# A helical minibinder against a HicA family toxin

The target was a HicA family toxin from a type II toxin-antitoxin system of Alphaproteobacteria, possibly a single domain of it: MSVASKVIVSALYKHGWERVRTEGSHWHFKKEGNPNLVTVVHPRKDNPIRYVKKLEKLSGVPLL

The starting design was an 84-residue minibinder: DGGGPMNAAQAMSAIADLFYKMGDVEKEPDPDIQVRELKATLRKAEALRRRLERQGDLYPAQISMLQDIERDLRAAIRAAKRRQ

In silico complex, binder last:
């Protein structure tokens, strides 16, 4: 099972995250009050579930 | 590279690439190739973790993610070796 990057990015925007830096396909997100940087490779059709779980932990956003 | 300092974006980019590589290698049907690729991936994760550790306590979340990656890779290597 996998999750597309556009789903991850949409969820991040919905929960107040902003894209603050882009380096090629690597999109970097921050949210005020959260010390973590969240990184998504975009575009990508399938993100491994183990990576998506780490992004959930860093962001506090449900992605699965 | 000379082991110069990494910023958070560079660290997270490298970690993301490791997760994608792990996903690709998990699909490898030939256990000889899979063991080789898993070991190479593990070496990259260890090098990155040691590089971040040399920068002090700036990236505890990233170091923790790398420790988890290394543990998962070691387990995957053991499993792939049983298929050889």
């Amino acid at each position: 099972m996998s999750v597309a990057s556009k789903v991850i990015v949409s969820a991040l925007y919905k929960h107040g995250w902003e894209r603050v830096r882009t380096e090629g396909s690597h999109w970097h997100f921050k949210k005020e009050g959260n010390p973590n940087l969240v990184t998504v490779v975009h575009p990508r059709k399938d993100n491994p579930i183990r990576y998506v779980k780490k992004l959930e932990k860093l962001s506090g956003v449900p992605l699965l | 590279d000379g082991g110069g300092p990494m910023n958070a974006a560079q660290a997270m980019s490298a970690i993301a690439d490791l997760f994608y590589k792990m996903g690709d290698v998990e699909k490898e049907p030939d256990p000889d190739i899979q063991v080789r690729e898993l070991k190479a991936t593990l070496r990259k994760a260890e090098a990155l973790r040691r590089r971040l550790e040399r920068q002090g306590d700036l990236y505890p979340a990233q170091i923790s993610m790398l420790q988890d990656i290394e543990r998962d890779l070691r387990a995957a290597i053991r499993a792939a070796k049983r298929r050889q």

The site had three parts. The target's β-strands presented Arg21, His26, His28, Thr39 and Val41, with Leu37 on an adjoining loop. Another target loop carried Arg44, Asp46, Asn47 and Pro48, and led into a helix bearing Arg50, Tyr51, Lys54 and Leu58. The binder laid its helix 1 across all three parts, while its helix 3 met the target's helix.

Every structure described here, and every effect on binding, was predicted by computation rather than measured. Each round made one substitution in the running best and was judged against it, and only improvements were carried forward.

## Helix 1 along the target's strands

In round 1 the binder was altered by p.Ala9Tyr, at an alanine that rested against target Arg21 and His28. Its predicted grip was thereby tightened, and the variant became the running best. Tyr9 kept both neighbours and also reached target Leu37. Elsewhere, binder Met12 met Leu37 too, binder Ser13 hydrogen-bonded to target His28, and binder Asp24 formed a salt bridge with target Arg44. A side chain longer than alanine's methyl probably engaged this surface more fully.

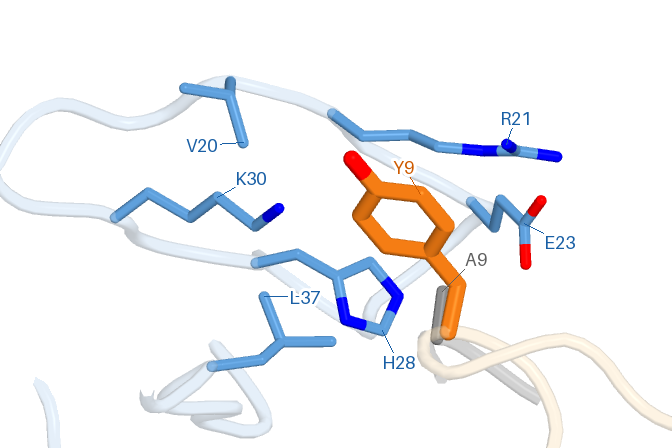
Close-up of p.Ala9Tyr, with the old side chain in gray, the new one in orange, and target residues including Arg21, His28 and Leu37 in blue. Only one of the repeated predictions is pictured each time, with dashes for its possible hydrogen bonds; a bond that most other predictions lack is treated as absent in the text.

Round 2 brought p.Ala16Met, in the middle of helix 1, where the alanine lay against target Tyr51. This worsened modelled binding greatly. The methionine touched target Thr39 as well as Tyr51, but binder Tyr20 came off Tyr51, and the new polar links of binder Ser13 and Asp24 were lost. I suspect there was too little room, so that the longer side chain disturbed the seating of the helix.

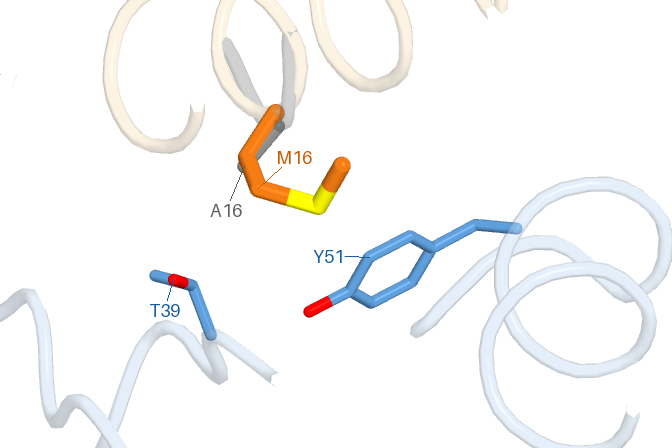
The p.Ala16Met substitution, with target Thr39 and Tyr51.

## Between the target's loop, helix and strands

Round 3 tested p.Tyr20Trp. The binder's tyrosine lay among target Val41, Arg44, Asn47, Pro48 and Tyr51, with a hydrogen bond to Asn47. The substitution weakened predicted binding. Tryptophan reached target Asp46 but gave up Tyr51 and the hydrogen bond, and the salt bridges from binder Asp24 to target Arg44 and from binder Lys27 to target Asp46 disappeared. The larger ring may have crowded the loop and kept those charges apart.

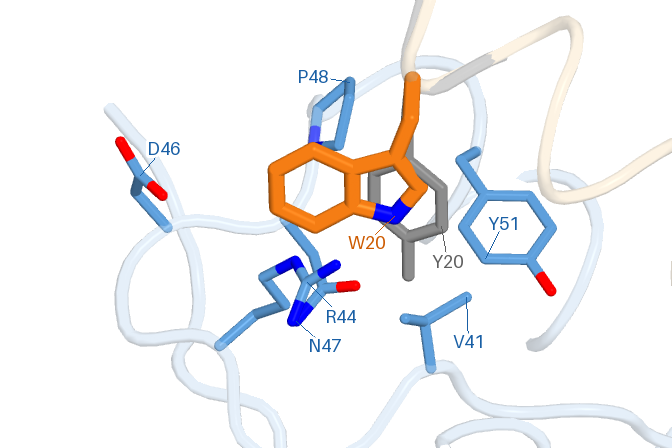
The p.Tyr20Trp substitution among target Val41, Arg44, Asp46, Asn47, Pro48 and Tyr51.

In round 4, p.Phe19Ile replaced a binder ring that lay across target Arg50, Tyr51 and Lys54. From what the model said, this likely diminished binding. Isoleucine touched the same residues, although binder Asp24 lost its salt bridge and binder Asp68 no longer leaned on target Lys54. A branched side chain may have fitted differently from a flat ring, but its own contacts did not explain the drop.

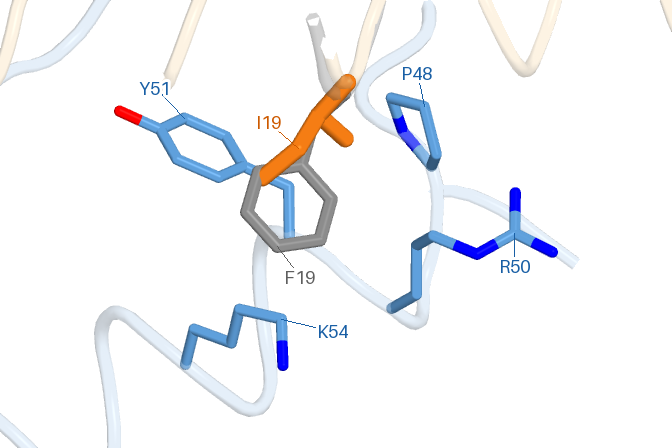
The p.Phe19Ile substitution, with target Pro48, Arg50, Tyr51 and Lys54.

Round 5 altered the binder by p.Ala16Lys, again at the alanine facing target Tyr51. Its computed grip was loosened sharply. The lysine contacted target His26, Val41 and Tyr51 and hydrogen-bonded to His26. Meanwhile binder Asp17 lost its own hydrogen bond to that histidine, and binder Ser13 parted from target His26 and His28. The long, charged side chain seemed to displace its neighbours, and a contact regained between binder Met12 and target Leu58 did not compensate.

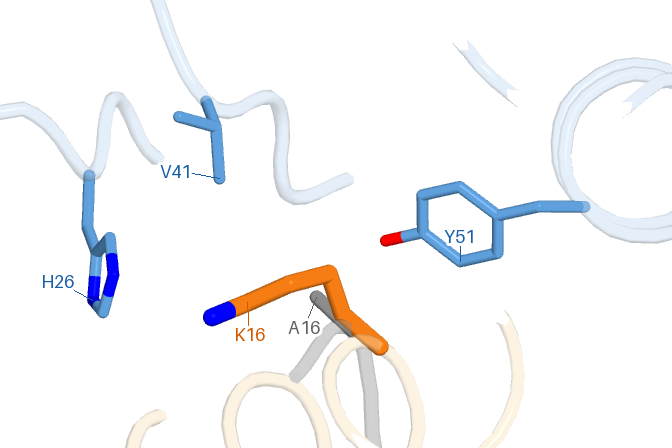
The p.Ala16Lys substitution, with target His26, Val41 and Tyr51.

Round 6 moved to helix 3 with p.Asp68Leu, at an aspartate that lay against target Lys54 and formed a salt bridge with it. The change worsened predicted binding. Leucine only grazed the lysine, while binder Tyr20 gained a hydrogen bond to the backbone of target Val41. The simplest reading is that a useful charge pair had been given up for almost no hydrophobic packing.

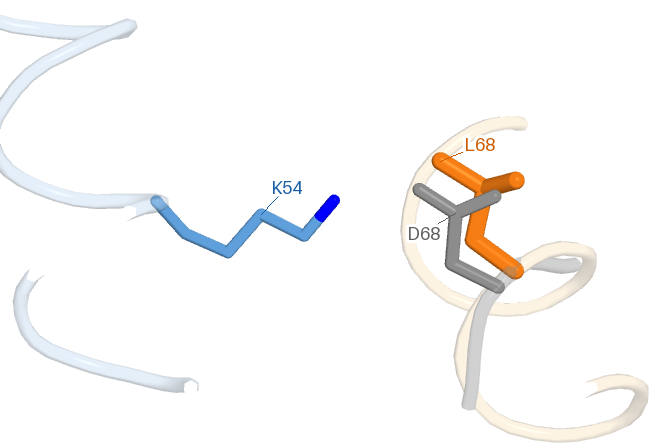
The p.Asp68Leu substitution beside target Lys54.

Round 7 made p.Met12Leu, where the binder's methionine rested on target Leu37 and Thr39. The substitution greatly weakened modelled binding. Leucine held on to Leu37 alone, and binder Ser13 and Asp24 lost their polar links to target His28 and Arg44. The side chains are similarly hydrophobic, so shape was the likelier cause: unbranched, flexible methionine can extend along a surface where the shorter, forked leucine cannot.

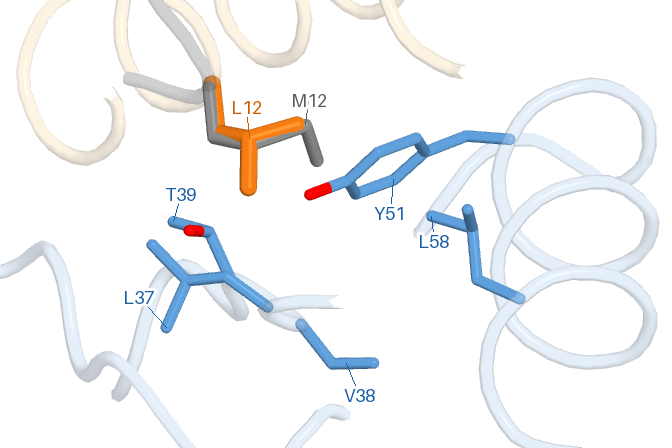
The p.Met12Leu substitution, with target Leu37, Thr39, Tyr51 and Leu58.

Round 8 tried p.Phe19Leu at the ring spanning target Arg50, Tyr51 and Lys54. By the model's account, it likely diminished binding by a large margin. Leucine kept Arg50 and Tyr51, but neither it nor binder Asp68 packed against Lys54. Leucine may have been a poor shape for this patch, though the contacts alone did not account for so large a loss.

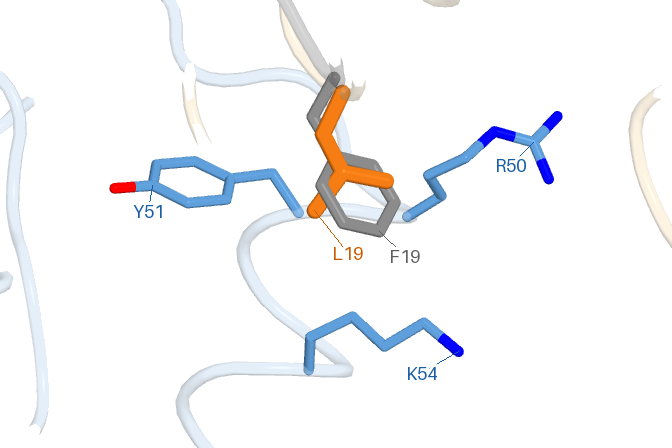
The p.Phe19Leu substitution, with target Arg50, Tyr51 and Lys54.

## The contact face of helix 1

In round 9 the binder was altered by p.Tyr20Asn, removing the ring that lay between target Val41, Arg44, Pro48 and Tyr51 and hydrogen-bonded to Asn47. Its predicted grip was tightened, and Asn20 joined Tyr9 in the running best. The asparagine engaged only target Arg44, through packing and hydrogen bonding that also involved the backbone. Binder Asp17 settled against target His26, although binder Asp24 came close to the like-charged target Asp46 and binder Glu26 lost its salt bridge to target Arg50. This polar loop apparently suited a compact hydrogen-bonding partner better than a broad ring.

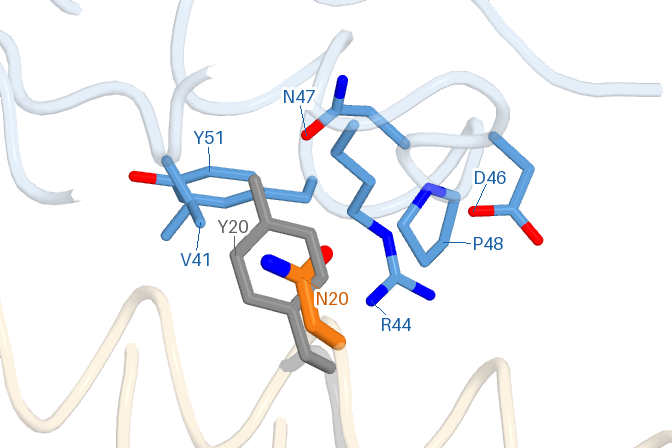
The p.Tyr20Asn substitution, with target Val41, Arg44, Asp46, Asn47, Pro48 and Tyr51.

Round 10 introduced p.Phe19Asp, putting an acid where the ring had covered target Arg50, Tyr51 and Lys54. This worsened computed binding. The aspartate touched Tyr51 and formed a salt bridge with Lys54, but binder Asp68 lost its own bridge to that lysine. Binder Glu26 regained Arg50, and binder Ile69 met Lys54. The new acid probably just competed for a charge that was already paired, while being costly to strip of water.

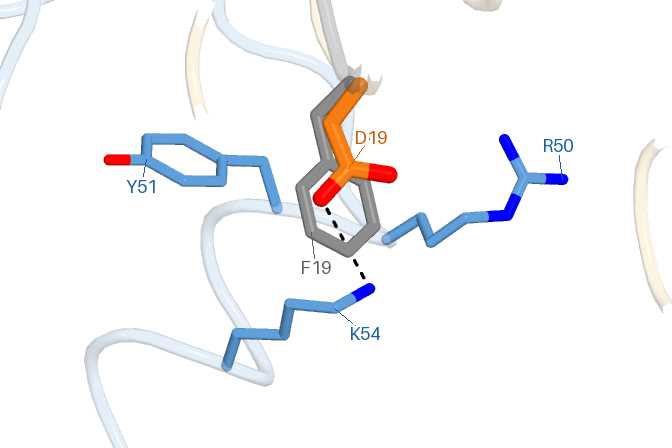
The p.Phe19Asp substitution facing target Arg50, Tyr51 and Lys54.

Round 11 tested p.Ala16Tyr at the small residue against target Tyr51. The substitution weakened predicted binding. The tyrosine spread over target Thr39, Val40, Val41 and Tyr51 and hydrogen-bonded to Asn47 and the Val41 backbone. Yet binder Ser13 lost its hydrogen bond to target His28, as it had with methionine and lysine here, and binder Asp17 no longer lay against target His26. Bulk at position 16 seemed to win local contacts at the expense of the surrounding fit.

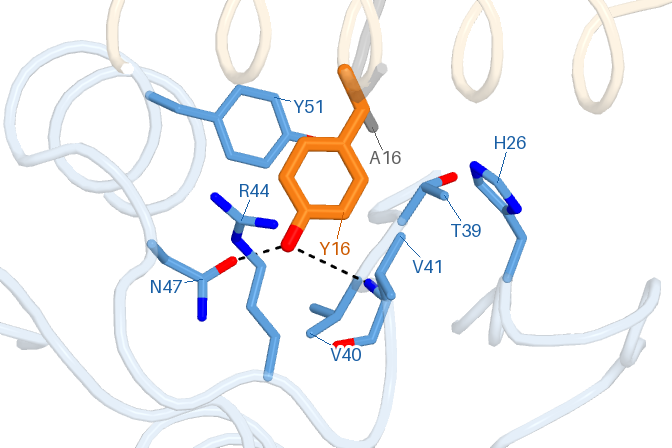
The p.Ala16Tyr substitution, with target His26, Thr39, Val40, Val41, Asn47 and Tyr51.

In round 12, p.Tyr9Phe removed the hydroxyl from the binder ring lying on target Arg21, His28 and Leu37. The model suggested that this likely had little effect on binding, and Tyr9 stayed. Phenylalanine made the same contacts, which implied that the hydroxyl contributed little.

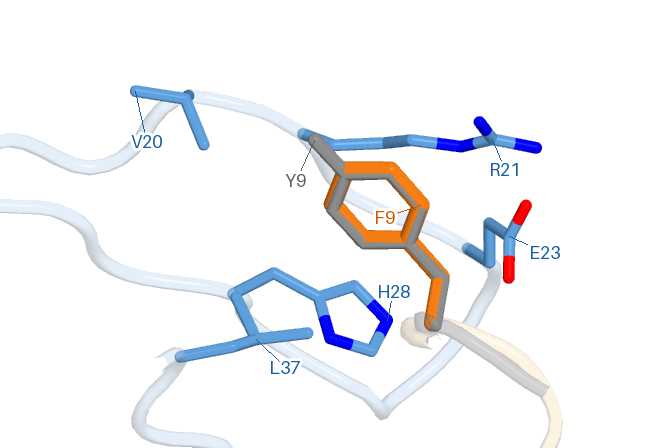
The p.Tyr9Phe substitution, with target Arg21, His28 and Leu37.

Round 13 altered the binder by p.Phe19Val, shrinking the side chain that bridged target Arg50, Tyr51 and Lys54. Its modelled grip remained about as it was, and Phe19 was retained. Valine touched only Tyr51. Binder Glu26 recovered its salt bridge to Arg50, while binder Asp72 stopped packing against that arginine. The ring's full reach therefore seemed dispensable in this design. The contacts did not explain why valine was tolerated when isoleucine and leucine had not been, though those were tested before Asn20 was in place.

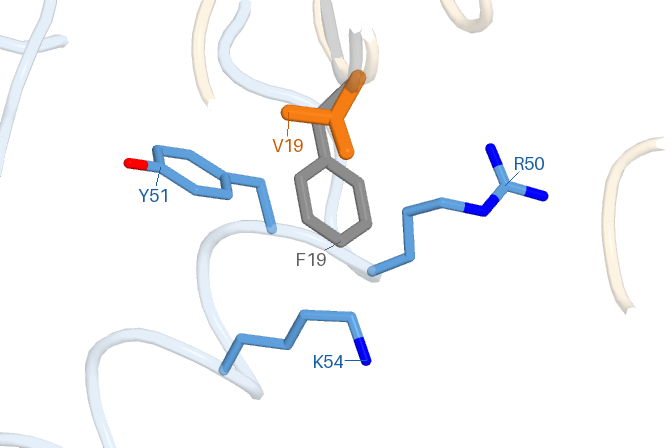
The p.Phe19Val substitution, with target Arg50, Tyr51 and Lys54.

Round 14 brought p.Asn20Arg, at the asparagine hydrogen-bonded to target Arg44. The change worsened predicted binding. The new arginine found a hydrogen bond to target Ser25 and touched target Val41 and Arg44, but the hydrogen bonding to Arg44 was gone. Both binder Arg20 and binder Lys27 now held positive charge near that target arginine, so repulsion probably added to the loss.

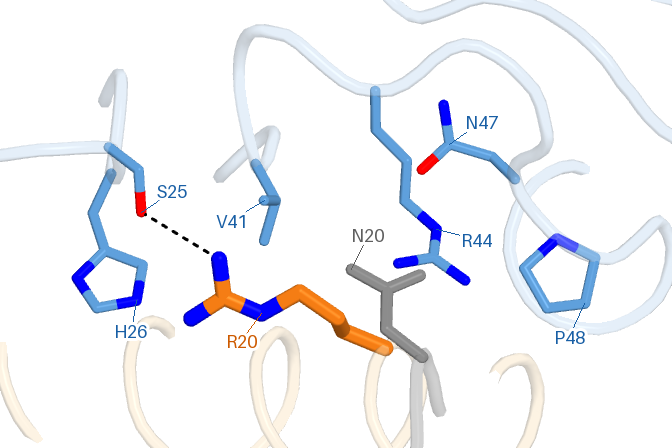
The p.Asn20Arg substitution, with target Ser25, Val41 and Arg44.

## Around target Arg50 and Arg21

Round 15 made p.Ile69Leu in helix 3, where the isoleucine had no persistent contact with the target. The substitution strengthened computed binding, and Leu69 was carried forward with Tyr9 and Asn20. Leucine merely brushed target Arg50, but binder Glu26 regained its salt bridge to that arginine and binder Asp72 ceased to pack against it. A subtle change in how the binder's helices sat together is possible. The contacts did not settle the matter, since the same shifts at Glu26 and Asp72 had brought no gain in round 13.

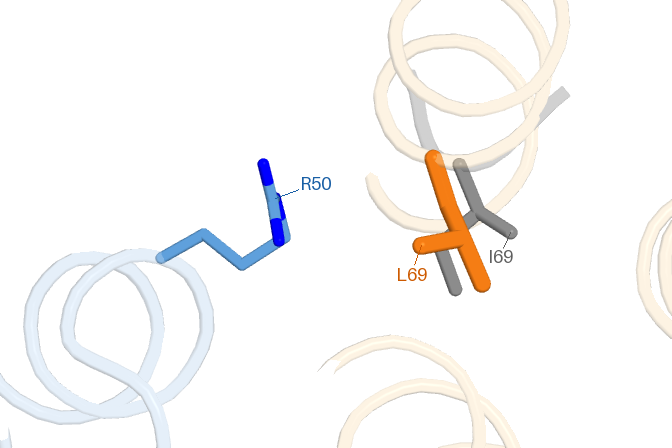
The p.Ile69Leu substitution beside target Arg50.

In round 16, p.Asp72Glu lengthened the helix 3 acid that paired with target Arg50. From what the model said, binding was likely about unchanged, and Asp72 stayed. Glutamate made the same salt bridge, presumably because the flexible arginine could meet a carboxylate at either distance.

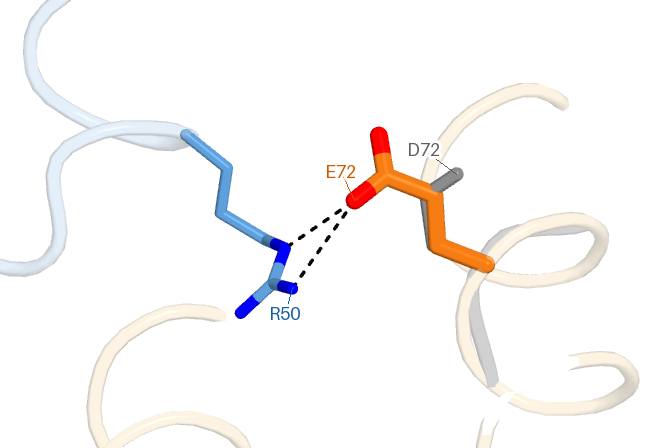
The p.Asp72Glu substitution beside target Arg50.

Round 17 altered the binder by p.Phe19Leu again, now alongside Asn20 and Leu69, with the original ring still lying on target Arg50, Tyr51 and Lys54. The predicted grip was loosened, though less severely than in round 8. Leucine again missed Lys54, and binder Asn20 picked up target Tyr51 while losing its backbone hydrogen bond with target Arg44. Valine had also missed Lys54 without penalty, so the disturbance at Asn20 was perhaps the more telling change.

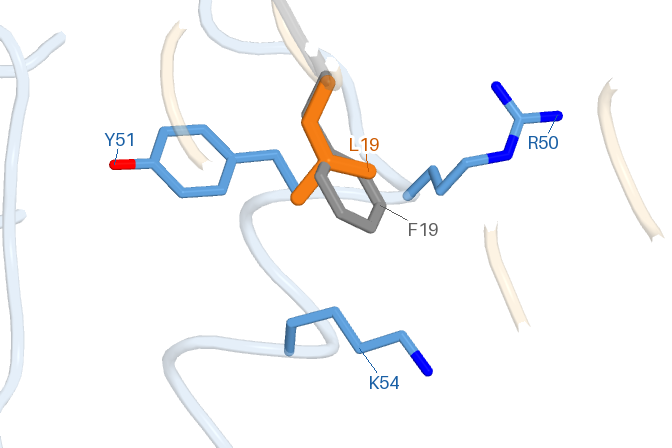
The p.Phe19Leu substitution facing target Arg50, Tyr51 and Lys54.

Round 18 tried p.Tyr9Asp at the ring on target Arg21, His28 and Leu37. This left modelled binding about the same, and Tyr9 was kept. Aspartate lost Leu37 and sat near the like-charged target Glu23, but it still touched Arg21 and His28 and added a salt bridge to Arg21. Charge pairing may have made up for the lost aromatic packing.

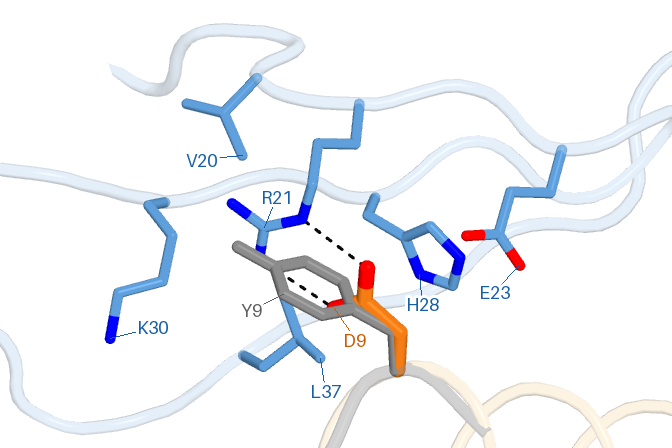
The p.Tyr9Asp substitution, with target Arg21, Glu23, His28 and Leu37.

## The interface as a whole

The best design overall carried p.Ala9Tyr, p.Tyr20Asn and p.Ile69Leu: DGGGPMNAYQAMSAIADLFNKMGDVEKEPDPDIQVRELKATLRKAEALRRRLERQGDLYPAQISMLQDLERDLRAAIRAAKRRQ

It was predicted to bind far better than the starting design, and its interface was modelled with confidence.

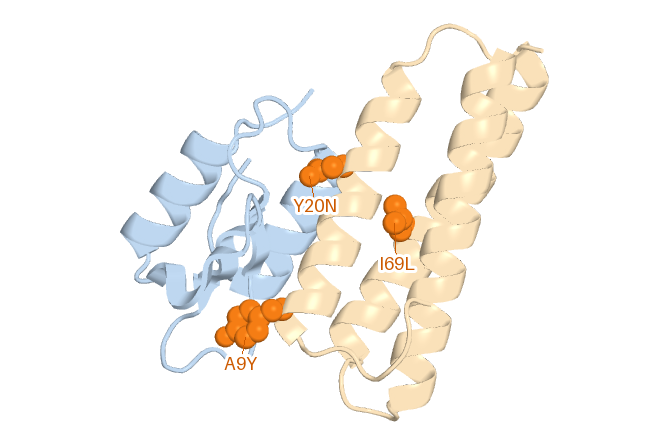
The whole final complex, with the target in pale blue, the binder in pale orange, and the side chains that differ from the start as orange spheres.

The predictions favored a binder whose helix 1 sat closely against the target's strands. Binder position 9 did better with more than a methyl against target Arg21 and His28, and tyrosine, phenylalanine and aspartate served about equally. Methionine was strongly preferred to leucine at position 12, and position 16 was best left as alanine, with binder Ser13 and Asp17 free to engage the target's histidines. At position 20, a compact asparagine hydrogen-bonding to target Arg44 did best.

Against the target's basic helix, the predictions favored phenylalanine at binder position 19, with valine tolerated in the one setting tried, and leucine at 69. They also favored keeping binder Asp68 paired with target Lys54, while either acid at position 72 served for target Arg50. The choices they disfavored were bulk at 16, leucine at 12 or 68, leucine, isoleucine or aspartate at 19, and a large ring or a positive charge at 20.